The target is the C-type lectin Cal from Crotalus atrox: NNCPLDWLPMNGLCYKIFNQLKTWEDAEMFCRKYKPGCHLASFHRYGESLEIAEYISDYHKGQENVWIGLRDKKKDFSWEWTDRSCTDYLTWDKNQPDHYQNKEFCVELVSLTGYRLWNDQVCESKDAFLCQCKF

The starting design is a 91-residue minibinder: LKDIKLTKKDKEKIMAIIRKYMPKNPEVFNFFGFHLSQVGQNGQFDSIEELFDFLKFLIEKLAKSYGASEENTEKAIKEVEKVLKEAEKRQ

Folding the sequences together gives this model.
Amino acid sequence: NNCPLDWLPMNGLCYKIFNQLKTWEDAEMFCRKYKPGCHLASFHRYGESLEIAEYISDYHKGQENVWIGLRDKKKDFSWEWTDRSCTDYLTWDKNQPDHYQNKEFCVELVSLTGYRLWNDQVCESKDAFLCQCKF
Amino acid sequence: LKDIKLTKKDKEKIMAIIRKYMPKNPEVFNFFGFHLSQVGQNGQFDSIEELFDFLKFLIEKLAKSYGASEENTEKAIKEVEKVLKEAEKRQ
């Protein structure tokens, strides 16, 4: 595989958890600036969620939730990945998404679910985050 | 992508198992039912083993959150596995 140390190789891409706490927008910008073609991670199958959840459990030292690349930019439950891949797989935690108080438009992996299920969250909240890159 | 095909009857059997062994709480049935209803929609699972792993995870999560006995949790998991194995034979 061609992934750097501590990056998880999966489906021809490399993934890394970053423990620095950032807003969703700052996290996406961090990924984009890391290397051309990088974004907050997208997910398209259960097996991907499972591999990433195991990786995060091994490498993430906090209990913070983790930003991924899904956002409802139009605020109408029209979820789009920042890498422009198809939104063909969703795995929400209980009672999600609900745009709680009309403020939750970005998506995080939920630590209490072992990072397997998703929640919509205030984009200005600060979380750890997961980048995907093509190397 | 390979879609796992559960019939409506398969899903009904699985819900009956959840109602039999898991705590009698509408939230349990709504949460599990939501995820079960999505099976087969978008090619989420490459195999019956992946689907079983996911359903087992949901059962264990619900058991911890709502207080199912270890015995009932194991029974639910075993019976769900049996339904999935029978469904696999039809595919």

The site on the target consists mostly of loops. It includes Arg45 and the adjoining helical Tyr46, a stretch from Asp88 to Gln96, and a patch formed by Thr113, Arg116 and Leu117. The binder meets it with helix 2, helix 3 and the loop between them. Every structure and every effect on binding described here is computed, not measured.

## Round 1: F31L/D53E/F54Y

With F31L/D53E/F54Y, the complex is predicted to form far less readily. In the starting binder, Phe31 on helix 2 rests against the target's Lys94 and Leu117. On helix 3, Asp53 hydrogen-bonds to target Tyr46 and forms a salt bridge with Arg116, while Phe54 lies against that same tyrosine. The variant cannot be placed reliably on the target, so its contacts are unknown, and no single mutation can be blamed. The starting design stays.

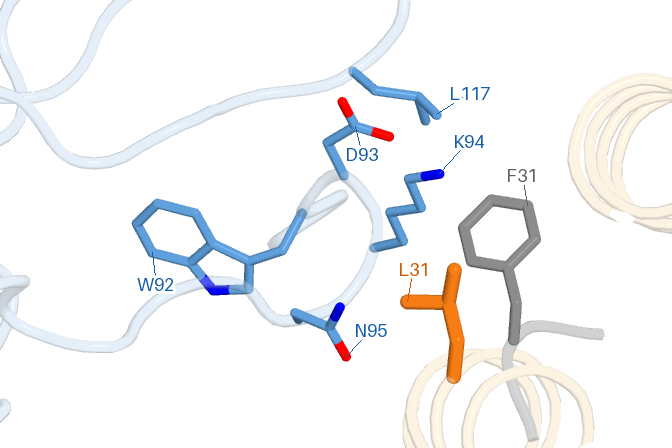
Close-up of F31L, with the old side chain in gray, the new one in orange, and target residues including Lys94 and Leu117 in blue. These views use one predicted model apiece and draw its polar contacts as dashes; the description keeps to bonds found in a majority of the models.

## Round 2: F31E/F45D

F31E/F45D is a probable impairment, and a large one. It puts carboxylates in place of the binder's Phe31 and of Phe45, a loop residue that touches target Tyr46. Again no dependable bound structure emerges. Burying charges where nonpolar rings sat is a plausible cause, though the mutations are not tested separately. Both are dropped.

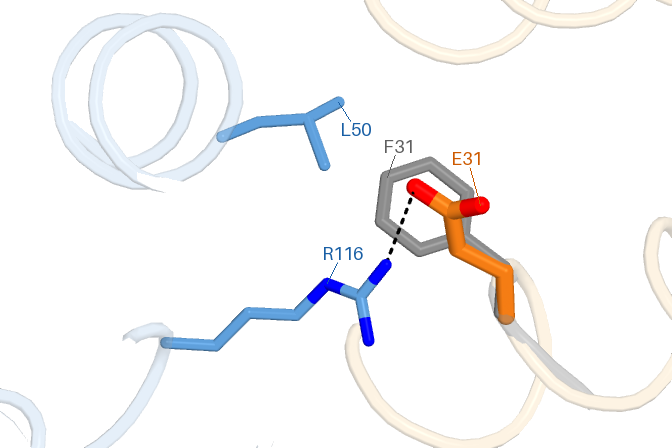
F31E, with the old binder laid onto the new pose and target Leu50 and Arg116 drawn.

## Round 3: D53E

The D53E variant's predicted grip is about as tight as before. Glutamate carries the same charge on a slightly longer side chain, and it keeps the hydrogen bond to target Tyr46 and the salt bridge with Arg116. The mutation is not adopted, but it suggests that the loss in round 1 involves F31L, F54Y or both.

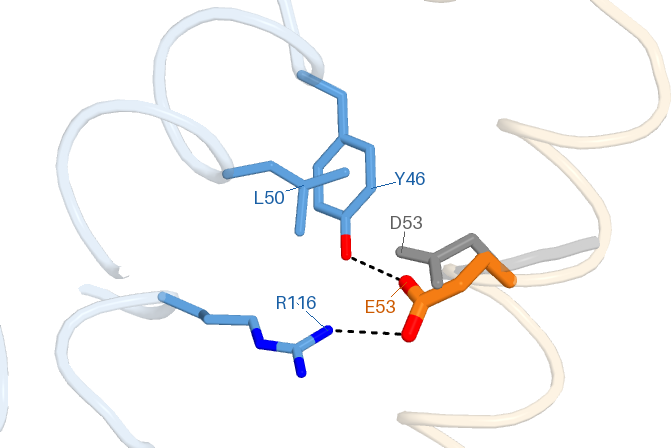
D53E beside target Tyr46, Leu50 and Arg116.

## Round 4: K61Y

The prediction places K61Y far above the starting design. Lys61, on the binder's helix 3, forms a salt bridge with target Asp93 and touches Leu117. Tyrosine hydrogen-bonds to Asp93 instead and nestles against Asp93, Lys94, Thr113 and Leu117, although the binder's Glu27 and Tyr66 lose their polar links to target Lys94.

The ring probably fills this spot better while still offering Asp93 a partner, and removing a positive charge near target Lys94 may also help. This variant becomes the best design so far.

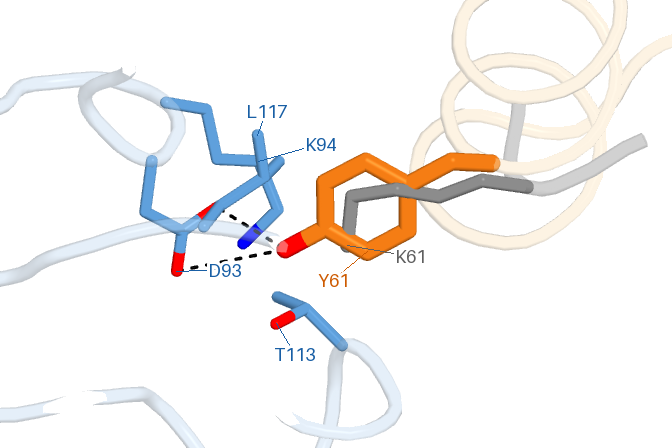
K61Y among target Asp93, Lys94, Thr113 and Leu117.

## Round 5: Q44M

Against the best design so far, Q44M is computed to be roughly equivalent. The binder's loop residue Gln44 makes a backbone-to-backbone hydrogen bond with target Tyr46 and leans on Tyr89. Methionine, similarly long and flexible, does both, which may explain the tie. Gln44 stays.

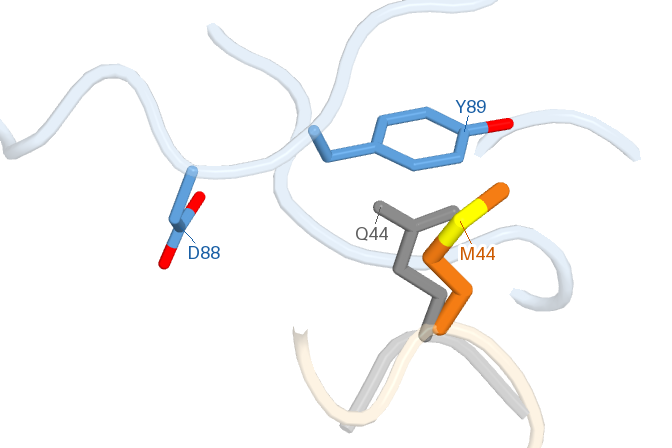
Q44M next to target Asp88 and Tyr89.

## Round 6: I4V/F54H

With I4V/F54H, the modelled complex forms more readily. Binder position 4 lies in a loop and has no lasting contact with the target before or after. His54 sits against target Tyr46 as phenylalanine did, and the binder's Glu50 now joins it there. A smaller, more polar ring may suit this spot, but an indirect effect of Val4 cannot be excluded. Both mutations are carried forward.

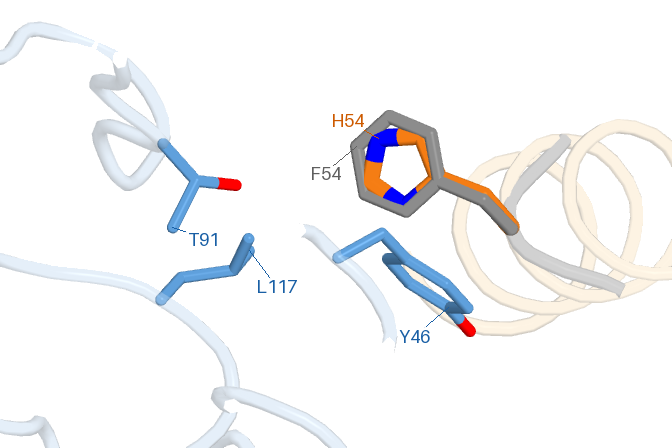
F54H with target Tyr46, Thr91 and Leu117.

## Round 7: K13E

K13E is a probable wash for predicted binding. It reverses a charge on the binder's helix 1, where neither side chain engages the target. The binder's Tyr61 picks up a hydrogen bond to target Lys94 without evident benefit, and the mutation is set aside.

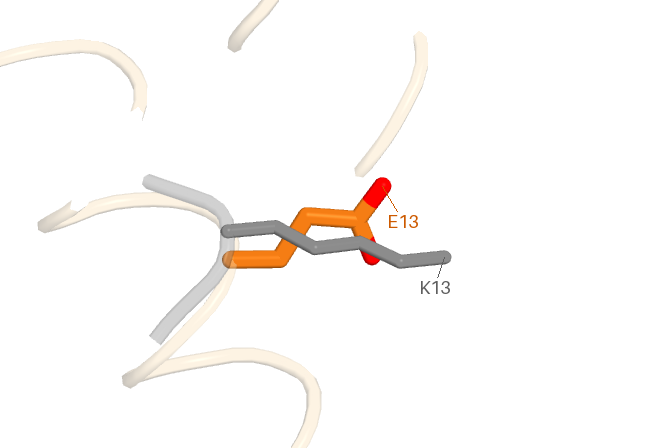
K13E, with no target residue close enough to draw.

## Round 8: Q38M/S65Q

The Q38M/S65Q variant's modelled hold is neither clearly tighter nor looser. Binder position 38, on helix 2, makes no persistent contact in either design, and Gln65 on helix 3 touches target Lys94 as serine did. The new side chains seem to find nothing extra to hold, and neither is kept.

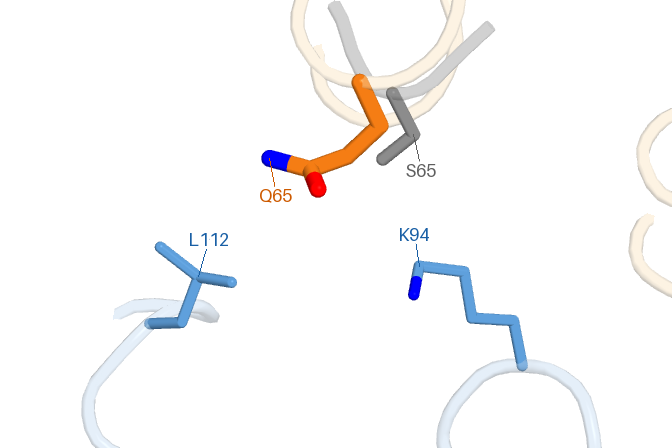
S65Q near target Lys94 and Leu112.

## Round 9: D53E/F57T

Computation puts D53E/F57T far below the best design so far. Phe57, on the binder's helix 3, covers target Thr113, Arg116 and Leu117, whereas the small threonine offers only a hydrogen bond to Arg116. Binder Glu53 merely grazes target Tyr46, without the polar bonds that aspartate made.

Since D53E alone is neutral in round 3, loss of the ring is the likelier cause: a hydrogen bond appears to be a poor substitute for broad packing here. The pair is discarded.

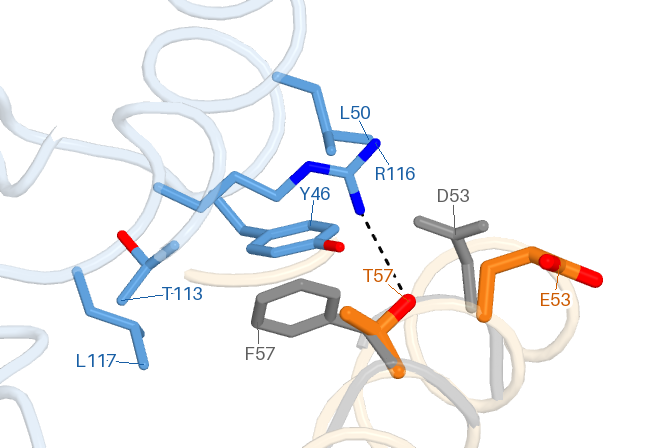
F57T and D53E with target Tyr46, Leu50, Thr113, Arg116 and Leu117.

## Round 10: Q41K/A63G/E81K

Q41K/A63G/E81K is about equal to the best design so far in predicted strength. The positions lie in a binder loop, helix 3 and helix 4, and none holds on to the target before or after. New contacts elsewhere, including a hydrogen bond from binder Gln44 to the backbone of target Asp88, bring no clear gain. The design stays as it is.

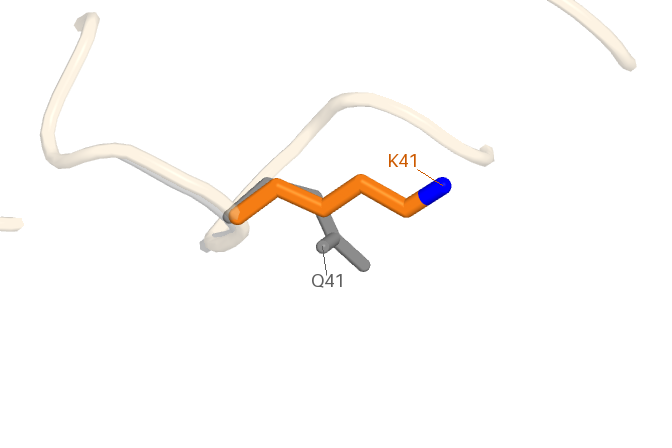
Q41K, with no target residue near enough to show.

## Round 11: I14L/F34M/A63G

With I14L/F34M/A63G, the complex is expected to form slightly more readily. On the binder's helix 2, Met34 takes over from phenylalanine against target Trp92, while binder positions 14 and 63 remain out of regular contact. A flexible methionine may fit the tryptophan ring a little better, but the contacts do not reveal which mutation helps. All three are carried forward.

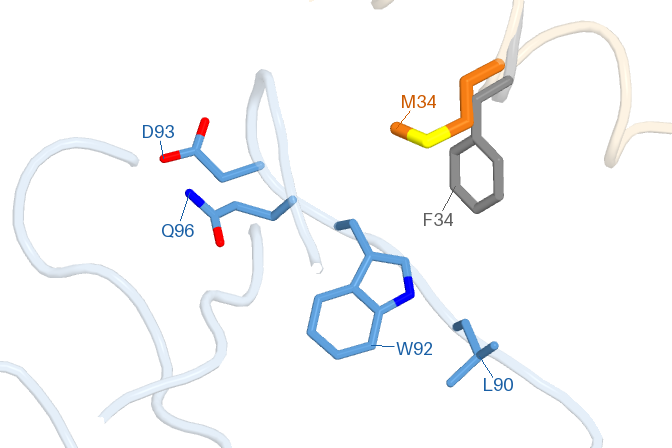
F34M with target Leu90, Trp92, Asp93 and Gln96.

## Round 12: M34I/H35T

M34I/H35T is predicted to be a severe impairment. The binder's Met34 lies against target Trp92, and its His35 touches target Thr91 and hydrogen-bonds to the Trp92 backbone. Neither replacement keeps a stable contact, and binder Phe31 also parts from target Leu117. Isoleucine and threonine branch close to the backbone, so they probably lack the reach and may also unsettle helix 2. Both are rejected.

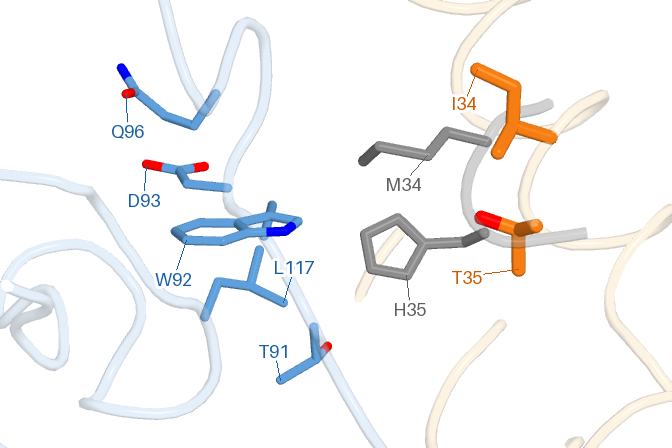
H35T and M34I with target residues including Thr91, Trp92 and Leu117.

## Round 13: R19K/D53E

The R19K/D53E variant's computed grip is essentially unchanged. Binder position 19, on helix 1, has no sustained target contact with either side chain. Glu53 preserves the bonds to target Tyr46 and Arg116, as in round 3, which strengthens the case against F57T in round 9. Neither mutation is retained.

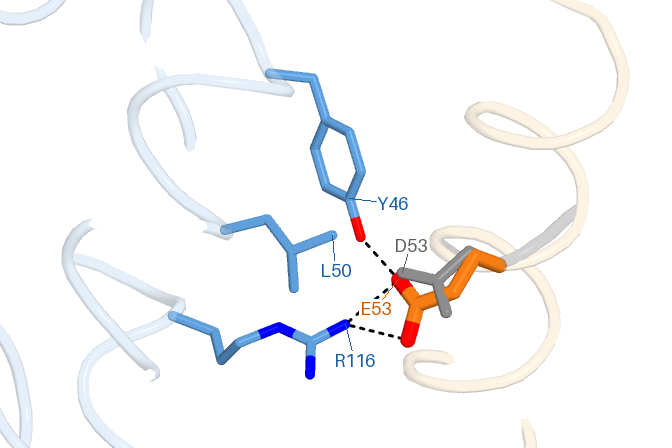
D53E with target Tyr46, Leu50 and Arg116.

## Round 14: M34F/H54F/Y61K

The prediction ranks M34F/H54F/Y61K, which restores three starting residues, far below the best design so far. The binder's Phe34 and Phe54 still meet target Trp92 and Tyr46, respectively. Lys61 regains its salt bridge with target Asp93, but gives up most of the tyrosine's packing and brings a positive charge close to target Lys94. Given round 4, Y61K probably accounts for much of the loss. The reversions are dropped.

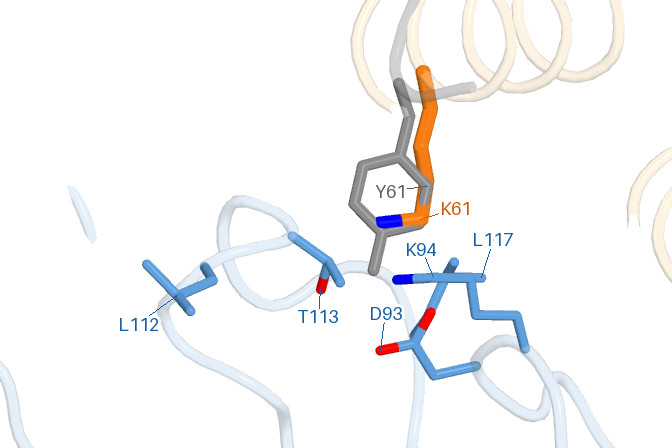
Y61K among target Asp93, Lys94, Leu112, Thr113 and Leu117.

## Round 15: D53V

Compared with the best design so far, D53V is predicted to bind about equally well. Valine cannot make aspartate's hydrogen bond to target Tyr46 or its salt bridge with Arg116, and it only brushes Tyr46 and Leu50. Those bonds apparently add little, perhaps because they barely repay the cost of drawing charged groups away from water. New binder contacts with target Arg45 may also compensate. Asp53 stays.

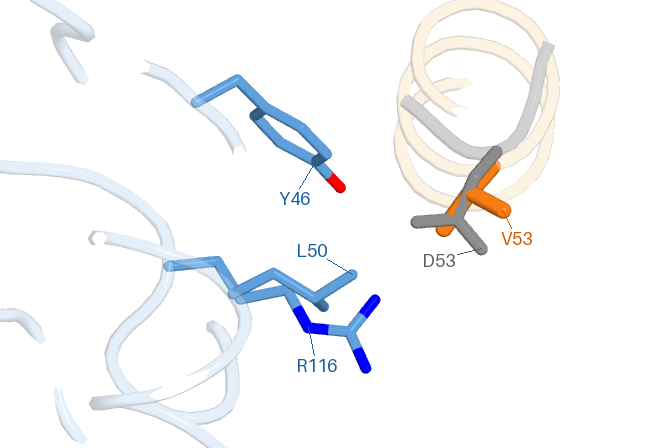
D53V near target Tyr46, Leu50 and Arg116.

## Round 16: E50N/H54F

With E50N/H54F, the modelled complex forms about as readily. On the binder's helix 3, Glu50 lies against target Tyr46, whereas Asn50 only skims Tyr46 and Gly47. Either ring at binder position 54 contacts that tyrosine. Restoring phenylalanine costs nothing evident in this pairing, a reason for caution in crediting histidine alone for round 6. The pair is not adopted.

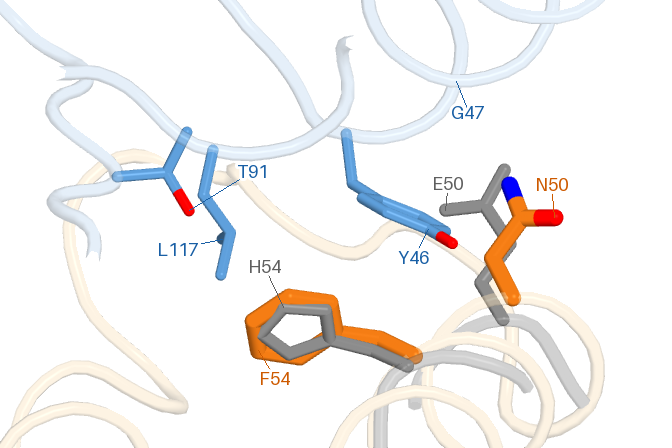
H54F and E50N with target Tyr46, Gly47, Thr91 and Leu117.

## Round 17: Y61N

Y61N is a probable impairment, though a slight one. The binder loses the tyrosine's hydrogen bond to target Asp93 and its broad packing, while Asn61 and nearby Ser65 gain hydrogen bonds to target Lys94. That a small neutral residue costs so little suggests that much of the gain in round 4 comes from removing lysine's charge, with the ring adding somewhat more. Tyr61 stays.

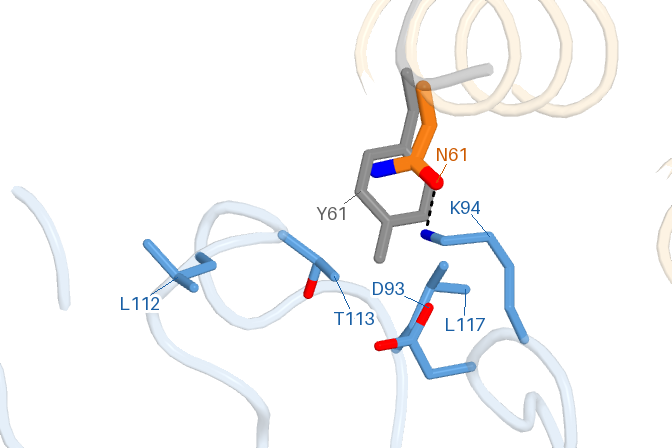
Y61N among target Asp93, Lys94, Leu112, Thr113 and Leu117.

## Round 18: Q44L

The Q44L variant's predicted grip is looser than before. Leucine keeps the backbone hydrogen bond with target Tyr46 and the contact with Tyr89. Elsewhere, binder Gly43 loses its backbone hydrogen bond to target Arg45, and binder Met34 leaves target Trp92. Each of those losses also occurs in a neutral round, so the contacts do not fully explain the result. Branched leucine may fit the loop less well than glutamine or methionine, and it is not kept.

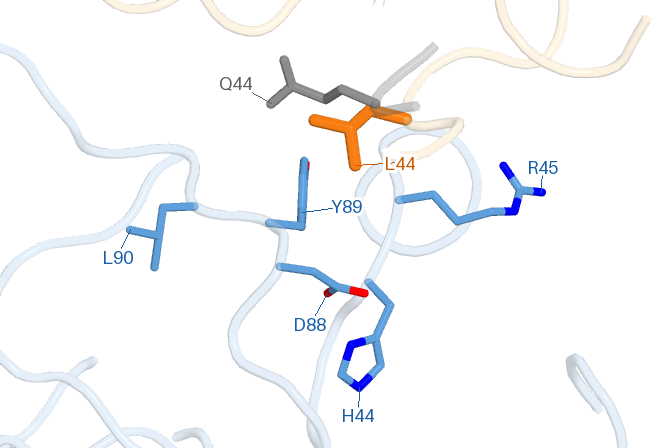
Q44L with target residues including Arg45, Asp88 and Tyr89.

## What the target wants

The best design overall comes from round 11, carries I4V/I14L/F34M/F54H/K61Y/A63G, and is predicted with a confident interface to bind far better than the start: LKDVKLTKKDKEKLMAIIRKYMPKNPEVFNFFGMHLSQVGQNGQFDSIEELFDHLKFLIEYLGKSYGASEENTEKAIKEVEKVLKEAEKRQ

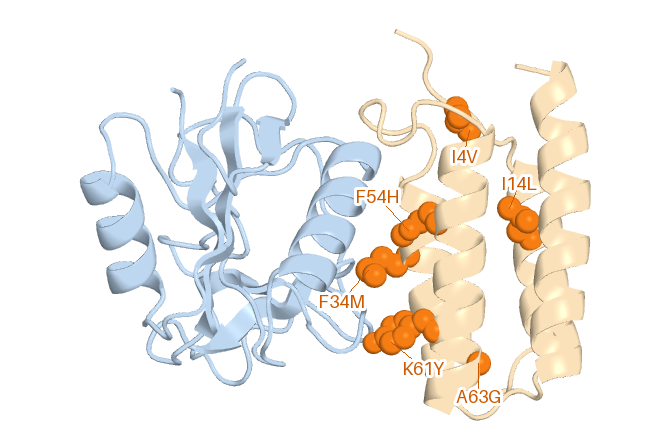
The whole final complex, with the target in pale blue, the binder in pale orange, and side chains that differ from the start as orange spheres.

The predictions most clearly favor an uncharged side chain at binder position 61, facing target Asp93, Lys94, Thr113 and Leu117. Tyrosine does best of those tried, asparagine is slightly behind, and lysine does poorly despite its salt bridge. They also favor keeping the ring of Phe57 over target Thr113, Arg116 and Leu117. On helix 2, the preferred arrangement is methionine or phenylalanine at 34 against target Trp92, with His35 reaching that residue's backbone. The binder's Phe31 and Phe45 appear worth keeping too, though the evidence for all these positions other than 61 comes from combined mutations.

Around target Tyr46, the predictions allow more freedom. Binder position 54 accepts histidine or phenylalanine, with tyrosine in doubt. Position 53 accepts aspartate, glutamate or valine, and position 44 prefers glutamine or methionine to leucine. Mutations confined to residues away from the interface make little difference.

Overall, the predictions favor a binder that keeps its broad aromatic packing and its hydrogen bonds to the target's backbone. They argue against trading the central rings for small or charged side chains, putting beta-branched residues at both 34 and 35, and placing a positive charge at 61 beside the target's Lys94.